Scientist: What is the target, and where does the antibody sit on it?

Colleague: It is a bacterial cupin type-2 domain-containing protein, possibly just one domain of it. The modelled site spans several beta strands and adjoining loops, mixing acidic and aromatic side chains with accessible backbone.

Scientist: The target sequence is MKTATEVVKLDHVISDLLPSCQTGSVEVQRDIPHHEHEPHTHPCDELLHVIRGSITFYIDGEPFTCFKGDRLSLKRNTPHSSKAGPNGCTYVIAVLKS

The starting antibody Fv is VH: QVQLQQSGPGLVKPSGTLSLTCAVSGASSSSSYYDSWVRQSPGRGLEWIGGISYTGKTNYSPSLKSRVTMSVDQPKNQFSLHLTSVTAADTAVYYCARQHFTDVYWGQGTLVTVSS VL: DIQLTQSPSSLSVSVGDRVTITCRASQAIRVDLAWYQQKPGKAPKLLLYAAIFLQSGVPSRFSGSGSGTDFTLTISSLQPEDFATYYCQHTQGNRFFGGGTKVEIK

In silico complex, binder last:
């Protein structure tokens, strides 16, 4: 059996992104280099946290570049699109259901 | 390859309206962009005039806001600048630009002279 | 409104020199700053976006640093084609340019 050489403590990731009193979910999104997401909205507030690489969002028509360690609060029903940078992007999306 | 082609008159009378159009060709599949107009008076620096996003939201330089309108014609892939009540101080080279995420494409520039 | 102050307004330098240009924002702007190069009679050319990221096709002798209010463009070894005017620009909201820095031959 081969074991992973890196372990991520899931509980730490969740507590950092979702308050303990907040109903929600956490997703991991990986975009390959230059991958684009078309404009869309979500019915819930979201908190995005970039783990590696870079990504540029359009939020309410304004472009906005994020890279490792950056966070982005996205209010519900806000139109947005994105394009991953030249090295792609891995980011976490906390969906805040209330 | 994305190209921006500017058109519009290079001579405008004082108190008239400066009108320029920027046509974008070589369009990508993305509908996300931010379009800008920038000008440069002879021997001076770059001056941002305003921008309009793909959503139609406009933002204008406070010093020009009362005289500026911008619009997008999505079917024609064009965006336009209108500057009213022009004076000699508005004589400049006018540039259009389209930002598509981190890429920025520029028009060729149009010298507009305000003269009787 | 966020104002950008560039310094110096001009530089006299030689090929091979290390060139440093600064841009100061009147309020913190995170990394929402671009650097442009402009040669006479031509449209500006984007060099760096988000303060530090090099645009595709731009030589690696160009680099950017800074976050918040203080930003720097560096040319590690100036080449003959680098004599130009350089501008910083705020890239959110009112997208004002700095006053420019003319880099000219000594």
């Amino acid at each position: 059996m081969k074991t992973a050489t890196e372990v991520v403590k899931l509980d730490h990731v969740i507590s950092d992104l979702l308050p303990s009193c907040q109903t929600g979910s956490v997703e991991v999104q990986r975009d390959i280099p230059h991958h684009e997401h078309e404009p869309h909205t979500h019915p819930c507030d979201e908190l995005l946290h970039v783990i590696r690489g870079s990504i540029t969002f359009y939020i309410d028509g304004e472009p906005f570049t994020c890279f490792k360690g950056d966070r982005l609060s996205l209010k519900r029903n806000t139109p947005h699109s994105s394009k991953a940078g030249p090295n792609g992007c891995t980011y976490v999306i906390a969906v805040l259901k209330s | 390859q994305v190209q921006l082609q500017q058109s519009g008159p290079g001579l405008v009378k004082p108190s008239g309206t400066l009108s320029l159009t920027c046509a974008v060709s070589g369009a990508s599949s993305s509908s996300s962009y931010y379009d800008s107009w920038v000008r440069q008076s002879p021997g001076r620096g770059l001056e941002w005039i305003g921008g309009i996003s793909y959503t139609g939201k406009t933002n204008y330089s406070p010093s020009l806001k009362s005289r500026v309108t911008m619009s997008v014609d999505q079917p024609k892939n064009q965006f336009s600048l209108h500057l009213t009540s022009v004076t000699a101080a508005d004589t400049a080279v006018y540039y259009c630009a389209r930002q598509h995420f981190t890429d920025v494409y520029w028009g060729q520039g149009t010298l507009v002279t305000v003269s009787s | 409104d966020i104002q950008l102050t560039q310094s110096p307004s001009s530089l006299s330098v030689s090929v091979g020199d290390r060139v440093t240009i600064t841009c100061r924002a009147s309020q913190a702007i995170r990394v929402d700053l671009a650097w442009y190069q402009q040669k006479p009679g031509k449209a500006p050319k984007l060099l760096l976006y988000a303060a530090i990221f090099l645009q595709s096709g731009v030589p690696s002798r160009f680099s950017g640093s800074g976050s918040g209010t203080d930003f720097t463009l560096t040319i590690s070894s100036l080449q003959p084609e680098d004599f130009a005017t350089y501008y910083c620009q705020h890239t959110q909201g009112n997208r004002f340019f700095g006053g420019g820095t003319k880099v000219e031959i000594k």

How should I read the results?

Colleague: Every structure and change in binding is computed by a model, not measured. Numbering is sequential along each chain. Antibody residues are marked heavy or light, and all others belong to the target.

Scientist: The first round is heavy D103S + light V31Q. What do the old residues touch?

Colleague: Heavy Asp103 grazes Lys83, and light Val31 rests on Phe67. Predicted affinity rises, making this the current lead. Light Gln31 stays on Phe67, heavy Ser103 has no lasting contact, and heavy Thr55 gains a hydrogen bond to Asp60. Nearby heavy-chain contacts shift too, so neither mutation can take the credit.

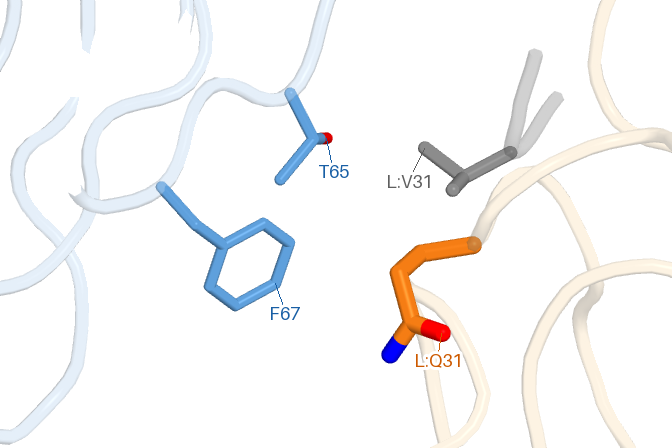
Light V31Q beside Thr65 and Phe67, with the old side chain gray, the new one orange and target residues blue. In every panel, a dashed line is a polar contact in that particular model; some don't hold up in repeat predictions, and the text doesn't count them.

Scientist: What about heavy S53W, in CDR-H2?

Colleague: The serine hydrogen-bonds to Asp60. With tryptophan, predicted affinity falls sharply. The ring lies against Asp60 and Gly61, but both heavy residues 53 and 55 lose their bonds to Asp60. Its bulk probably disrupts a close polar fit.

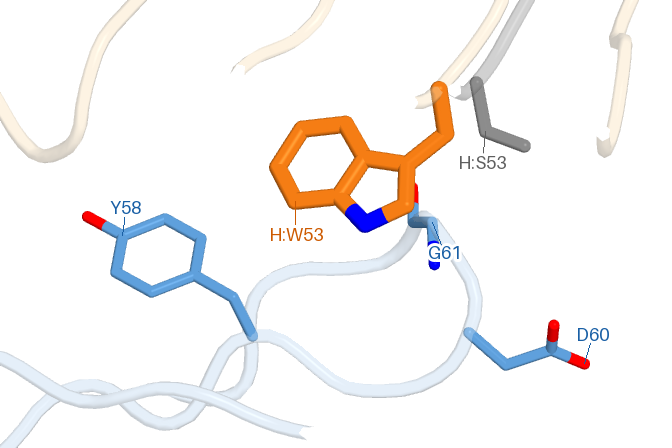
Heavy S53W with Tyr58, Asp60 and Gly61.

Scientist: And light D32E, in CDR-L1?

Colleague: The aspartate makes no regular contact. Here predicted affinity rises, and this becomes the current lead. Glutamate touches Pro63 and hydrogen-bonds to the backbone and side chain of Thr65. The charge is unchanged, so the extra methylene likely brings the carboxylate within reach.

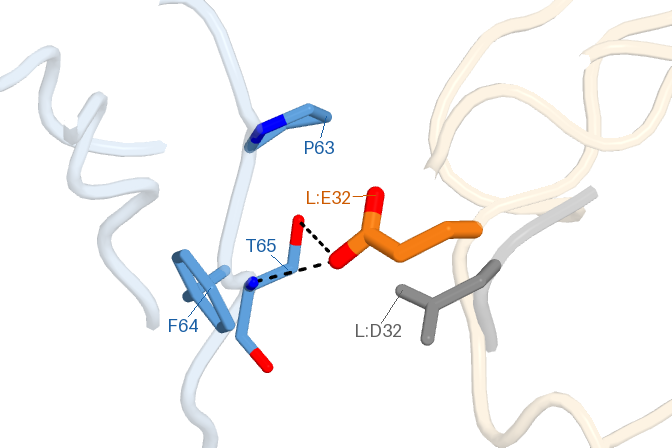
Light D32E with Pro63, Phe64 and Thr65.

Scientist: Next is light Q31V + E32D + Q55H.

Colleague: Light Gln31 touches Phe67, light Glu32 holds Pro63 and Thr65, and light Gln55 stands clear. Predicted affinity falls. Valine still meets Phe67, but neither aspartate nor histidine engages the target. Losing the Thr65 bonds is the likeliest cause, given the previous round.

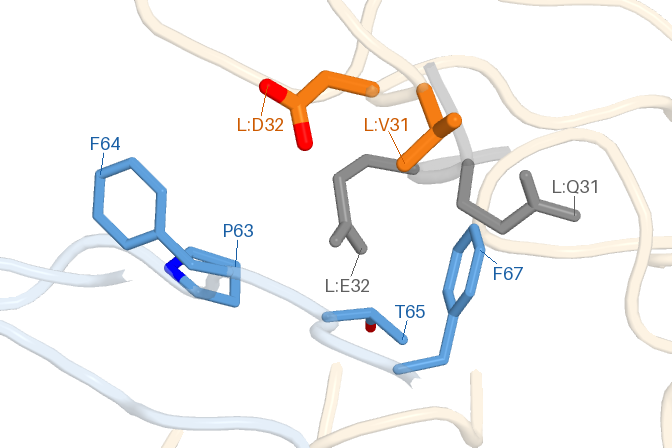
Light Q31V + E32D with Pro63, Phe64, Thr65 and Phe67.

Scientist: How does heavy N59R + light Q31V + Q92R fare?

Colleague: Beforehand, heavy Asn59 in CDR-H2 has no partner, light Gln31 touches Phe67, and light Gln92 in CDR-L3 hydrogen-bonds to the Pro63 backbone. The combination raises predicted affinity and becomes the current lead. Heavy Arg59 forms a salt bridge with Glu62, and light Val31 covers Thr65 and Phe67. Light Arg92 keeps the backbone bond while lying along Glu62, Pro63 and Phe64. Long, positive side chains plausibly suit this acidic stretch, though the contributions cannot be separated.

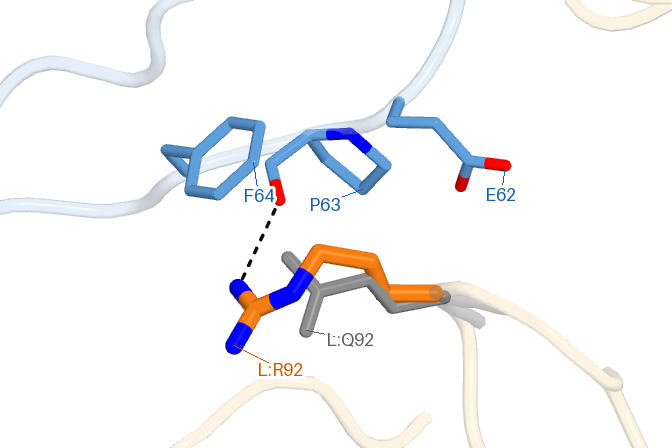
Light Q92R with Glu62, Pro63 and Phe64.

Scientist: Then heavy Y54E + F101R + light V31G?

Colleague: Heavy Tyr54 leans on Pro39, and light Val31 on Thr65 and Phe67. Heavy Phe101, in CDR-H3, nestles among Glu36, Tyr58, Ser81, Ser82 and Lys83, its backbone bonded to Tyr58. Predicted affinity falls steeply, and the model cannot place the antibody reliably. New contacts are therefore unknown, but stripping so much nonpolar packing could explain it.

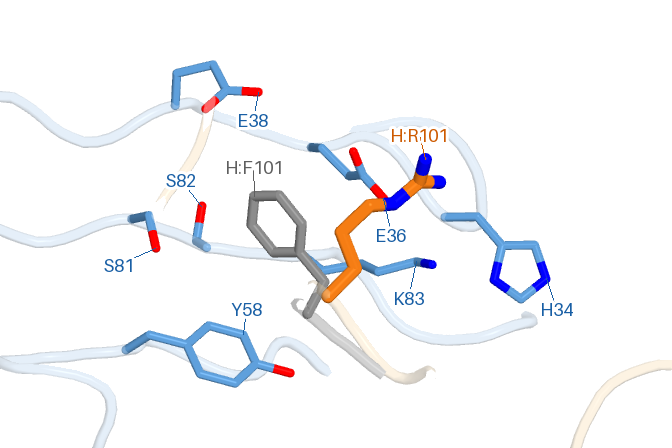
Heavy F101R laid onto the earlier design's pose, with target residues including Glu36, Tyr58, Ser81 and Lys83.

Scientist: What happens with heavy S32N + light R92P?

Colleague: Heavy Ser32, in CDR-H1, touches Pro39 and hydrogen-bonds to Ser81, while light Arg92 runs from Glu62 to Phe64. There is a large fall in predicted affinity. Asparagine preserves the serine's contacts, but proline touches only Pro63, and light Glu32 loses its bond to the Thr65 side chain. Proline has no hydrogen-bond donor, which may weaken the hold on this strand.

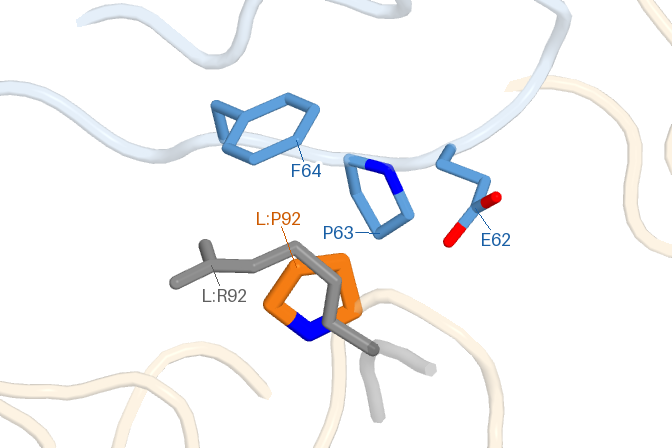
Light R92P with Glu62, Pro63 and Phe64.

Scientist: And light E32Q + R92S?

Colleague: Both old residues grip that strand, the glutamate bonding to Thr65 and the arginine to the Pro63 backbone. Predicted affinity falls. Glutamine merely brushes Pro63. Serine bonds to Glu62, but heavy Arg59 loses its salt bridge there. Glutamine is as long as glutamate, so the carboxylate may matter as well as reach.

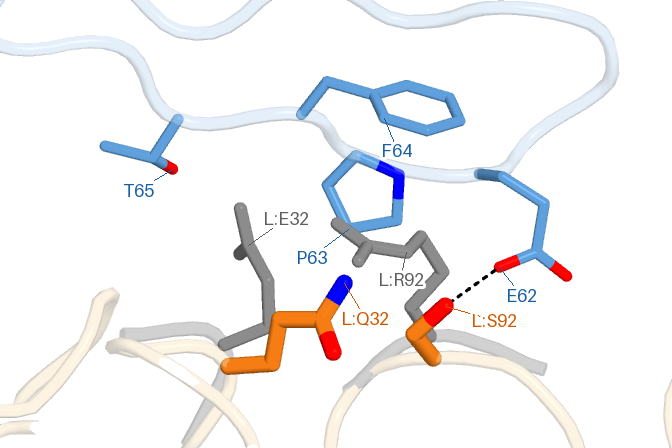
Light E32Q + R92S with Glu62, Pro63, Phe64 and Thr65.

Scientist: What about light E32F + R92Q?

Colleague: These replace the same partners of Thr65 and Pro63, and predicted affinity falls. Phenylalanine lies against Phe64 and Thr65 without hydrogen bonding. Glutamine keeps the Pro63 backbone bond but covers less of the strand. Added aromatic contact apparently fails to repay those losses.

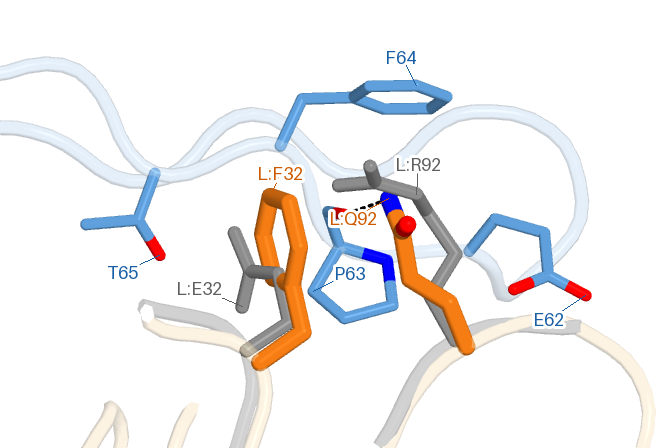
Light E32F + R92Q with Glu62, Pro63, Phe64 and Thr65.

Scientist: Next comes heavy R59W + light R92L + G93K.

Colleague: Heavy Arg59 pairs with Glu62, light Arg92 bonds to Pro63, and the light Gly93 backbone bonds to Glu62. Predicted affinity falls a long way. Tryptophan touches Asp60 and hydrogen-bonds to Glu62, leucine keeps the packing without the Pro63 bond, and lysine retains the backbone bond. Losing the salt bridge, the Pro63 bond or glycine's flexibility could each contribute.

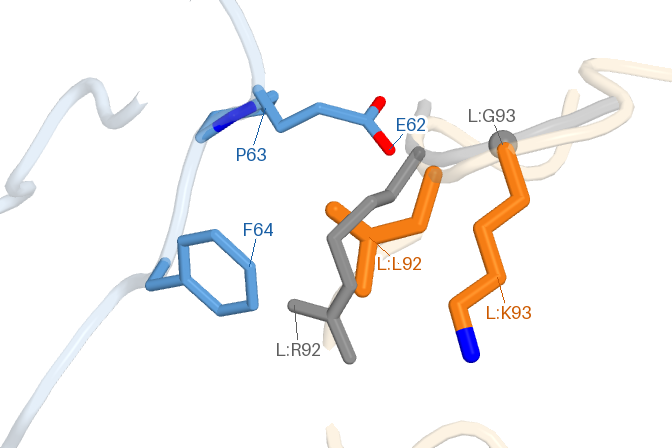
Light R92L + G93K with Glu62, Pro63 and Phe64.

Scientist: How about heavy S32Y + Y34K + F101V?

Colleague: Heavy Ser32 bonds to Ser81, heavy Tyr34 touches Gly61, and heavy Phe101 occupies its niche beside Tyr58. The fall in predicted affinity is large. The new tyrosine loses the Ser81 bond, and valine loses Ser81, Ser82 and the backbone bond to Tyr58. Lysine gains a salt bridge to Glu62 while heavy Arg59 loses its own. Valine probably underfills the niche, and the charge pairing is only exchanged.

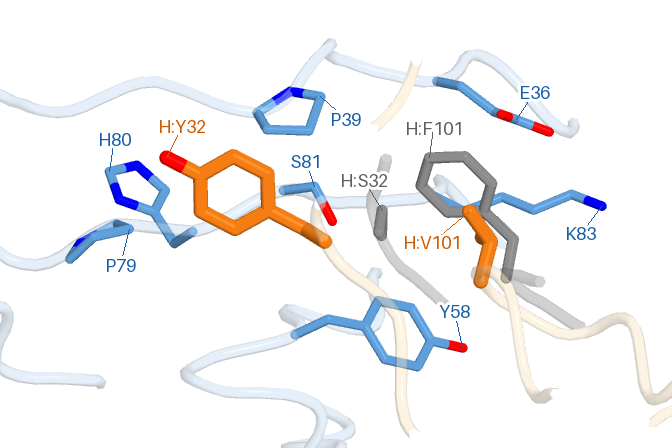
Heavy S32Y + F101V with target residues including Pro39, Tyr58, Ser81 and Lys83.

Scientist: And heavy Y54D + T55V + light R95K?

Colleague: Heavy Tyr54 touches Pro39, heavy Thr55 bonds to Asp60, and light Arg95 engages Glu62 and the Gly61 backbone. Predicted affinity falls. Aspartate and valine both disengage, and lysine keeps only the Glu62 salt bridge. Heavy Lys57 picks up a bridge to Asp60, but heavy Arg59 drops Glu62. Arginine's broad guanidinium group may span neighbouring partners better than lysine's amine.

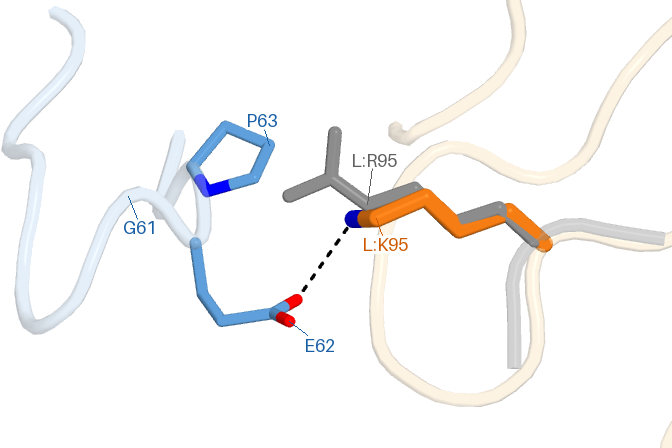
Light R95K with Gly61, Glu62 and Pro63.

Scientist: What does heavy S32T + light Y49G do?

Colleague: The serine contacts Pro39 and Ser81, while the tyrosine, a framework residue, skims His34 and Pro86. The pair lowers predicted affinity. Threonine keeps the Ser81 bond and adds contact with Tyr58, whereas glycine touches nothing. The contacts explain little here, though the tyrosine may support neighbouring loops.

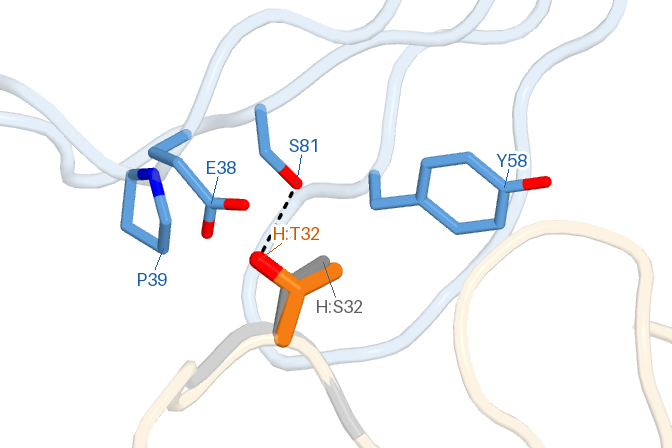
Heavy S32T with Glu38, Pro39, Tyr58 and Ser81.

Scientist: Then light T91V + R92P?

Colleague: Light Thr91 only grazes Glu62 and Pro63, while light Arg92 lies along them and bonds to the Pro63 backbone. Predicted affinity falls. Valine meets Pro63, and this time proline covers Glu62 through Phe64, but without the hydrogen bond. Nonpolar contact seems an incomplete substitute.

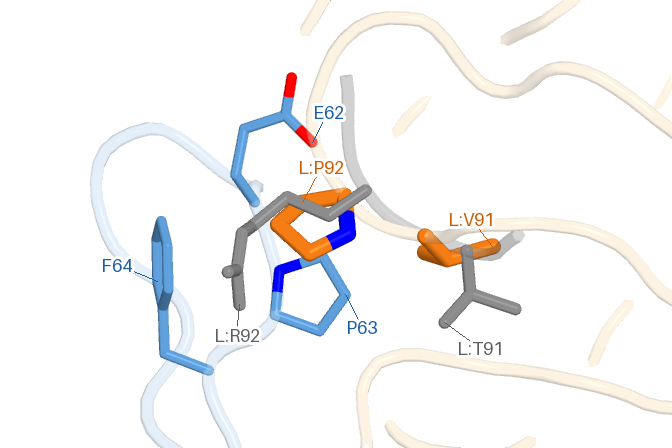
Light T91V + R92P with Glu62, Pro63 and Phe64.

Scientist: What about heavy F101Y alone?

Colleague: The phenylalanine sits between Glu36, Tyr58 and the stretch from Ser81 to Lys83. Predicted affinity is about unchanged, so the current lead stays. Tyrosine keeps those contacts and bonds to the His37 backbone. The cost of taking its hydroxyl out of water may cancel that gain.

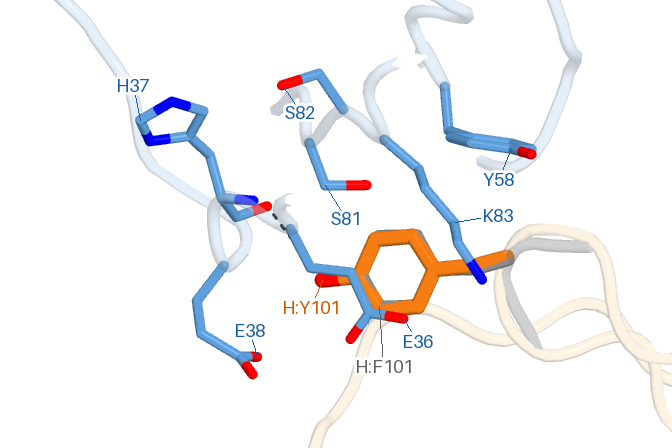
Heavy F101Y with target residues including Glu36, His37, Tyr58 and Lys83.

Scientist: And light G93L?

Colleague: The glycine bonds to Glu62 through its backbone. With leucine, predicted affinity falls sharply. That bond survives, but heavy-chain contacts rearrange, gaining Glu36, Glu38 and Tyr58 while losing others at Pro39, Asp60 and Gly61. A bulky side chain may strain CDR-L3 or shift the docking, which would also fit the earlier lysine variant.

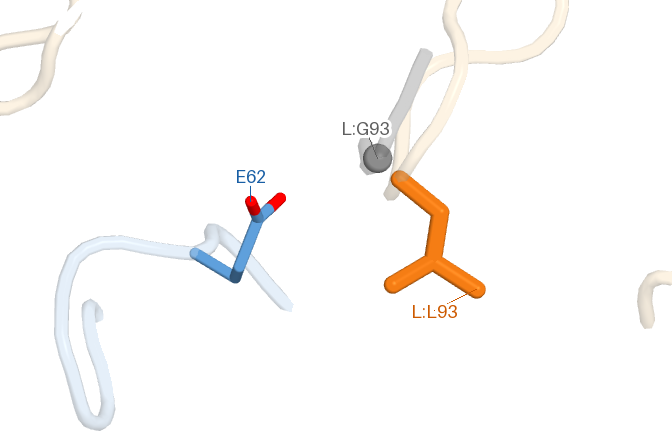
Light G93L with Glu62.

Scientist: How does heavy S30I fare?

Colleague: This CDR-H1 serine just brushes Glu38. Predicted affinity holds roughly steady, leaving the current lead in place. Isoleucine finds no lasting partner, suggesting a peripheral position. Heavy Phe101 loses its backbone bond to Tyr58 without an evident net cost.

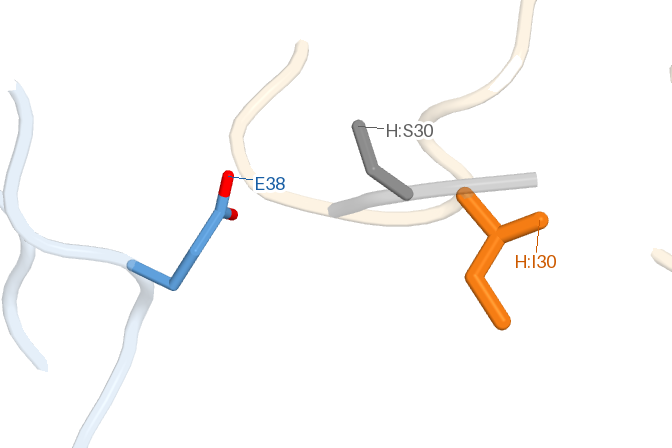
Heavy S30I with Glu38.

Scientist: Which design comes out best overall?

Colleague: The one from round five, carrying heavy N59R + D103S + light D32E + Q92R, with light residue 31 back to valine. Its predicted affinity is far above the start's, and its interface is modelled with confidence.

Its sequence is VH: QVQLQQSGPGLVKPSGTLSLTCAVSGASSSSSYYDSWVRQSPGRGLEWIGGISYTGKTRYSPSLKSRVTMSVDQPKNQFSLHLTSVTAADTAVYYCARQHFTSVYWGQGTLVTVSS VL: DIQLTQSPSSLSVSVGDRVTITCRASQAIRVELAWYQQKPGKAPKLLLYAAIFLQSGVPSRFSGSGSGTDFTLTISSLQPEDFATYYCQHTRGNRFFGGGTKVEIK

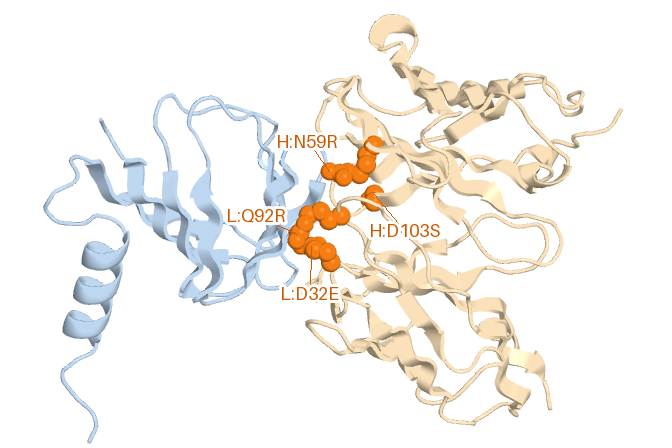
The whole final complex, with the target pale blue, the binder pale orange and side chains differing from the start as orange spheres.

Scientist: So what does this target want from a binder?

Colleague: The predictions favor a polar grip on the stretch from Asp60 to Thr65. The clearest evidence is for glutamate at light 32, long enough to bond to Thr65, and glycine at light 93. They also favor arginines at heavy 59 and light 95 pairing with Glu62, and at light 92 bonding to the Pro63 backbone, although these only change alongside other mutations. Small polar residues at heavy 53 and 55 suit Asp60.

Beside that grip, the favored design has phenylalanine at heavy 101 against Tyr58, where tyrosine serves equally, and serine at heavy 32 bonding to Ser81. Light Val31 and light Phe53 cover Phe67, and light Arg30 pairs with Asp70.

The predictions argue against bulk at heavy 53 or light 93, and against shortening light Glu32. Less directly, they discourage proline at light 92, removing the ring at heavy 101, and trading hydrogen bonds along the strand for nonpolar contact alone.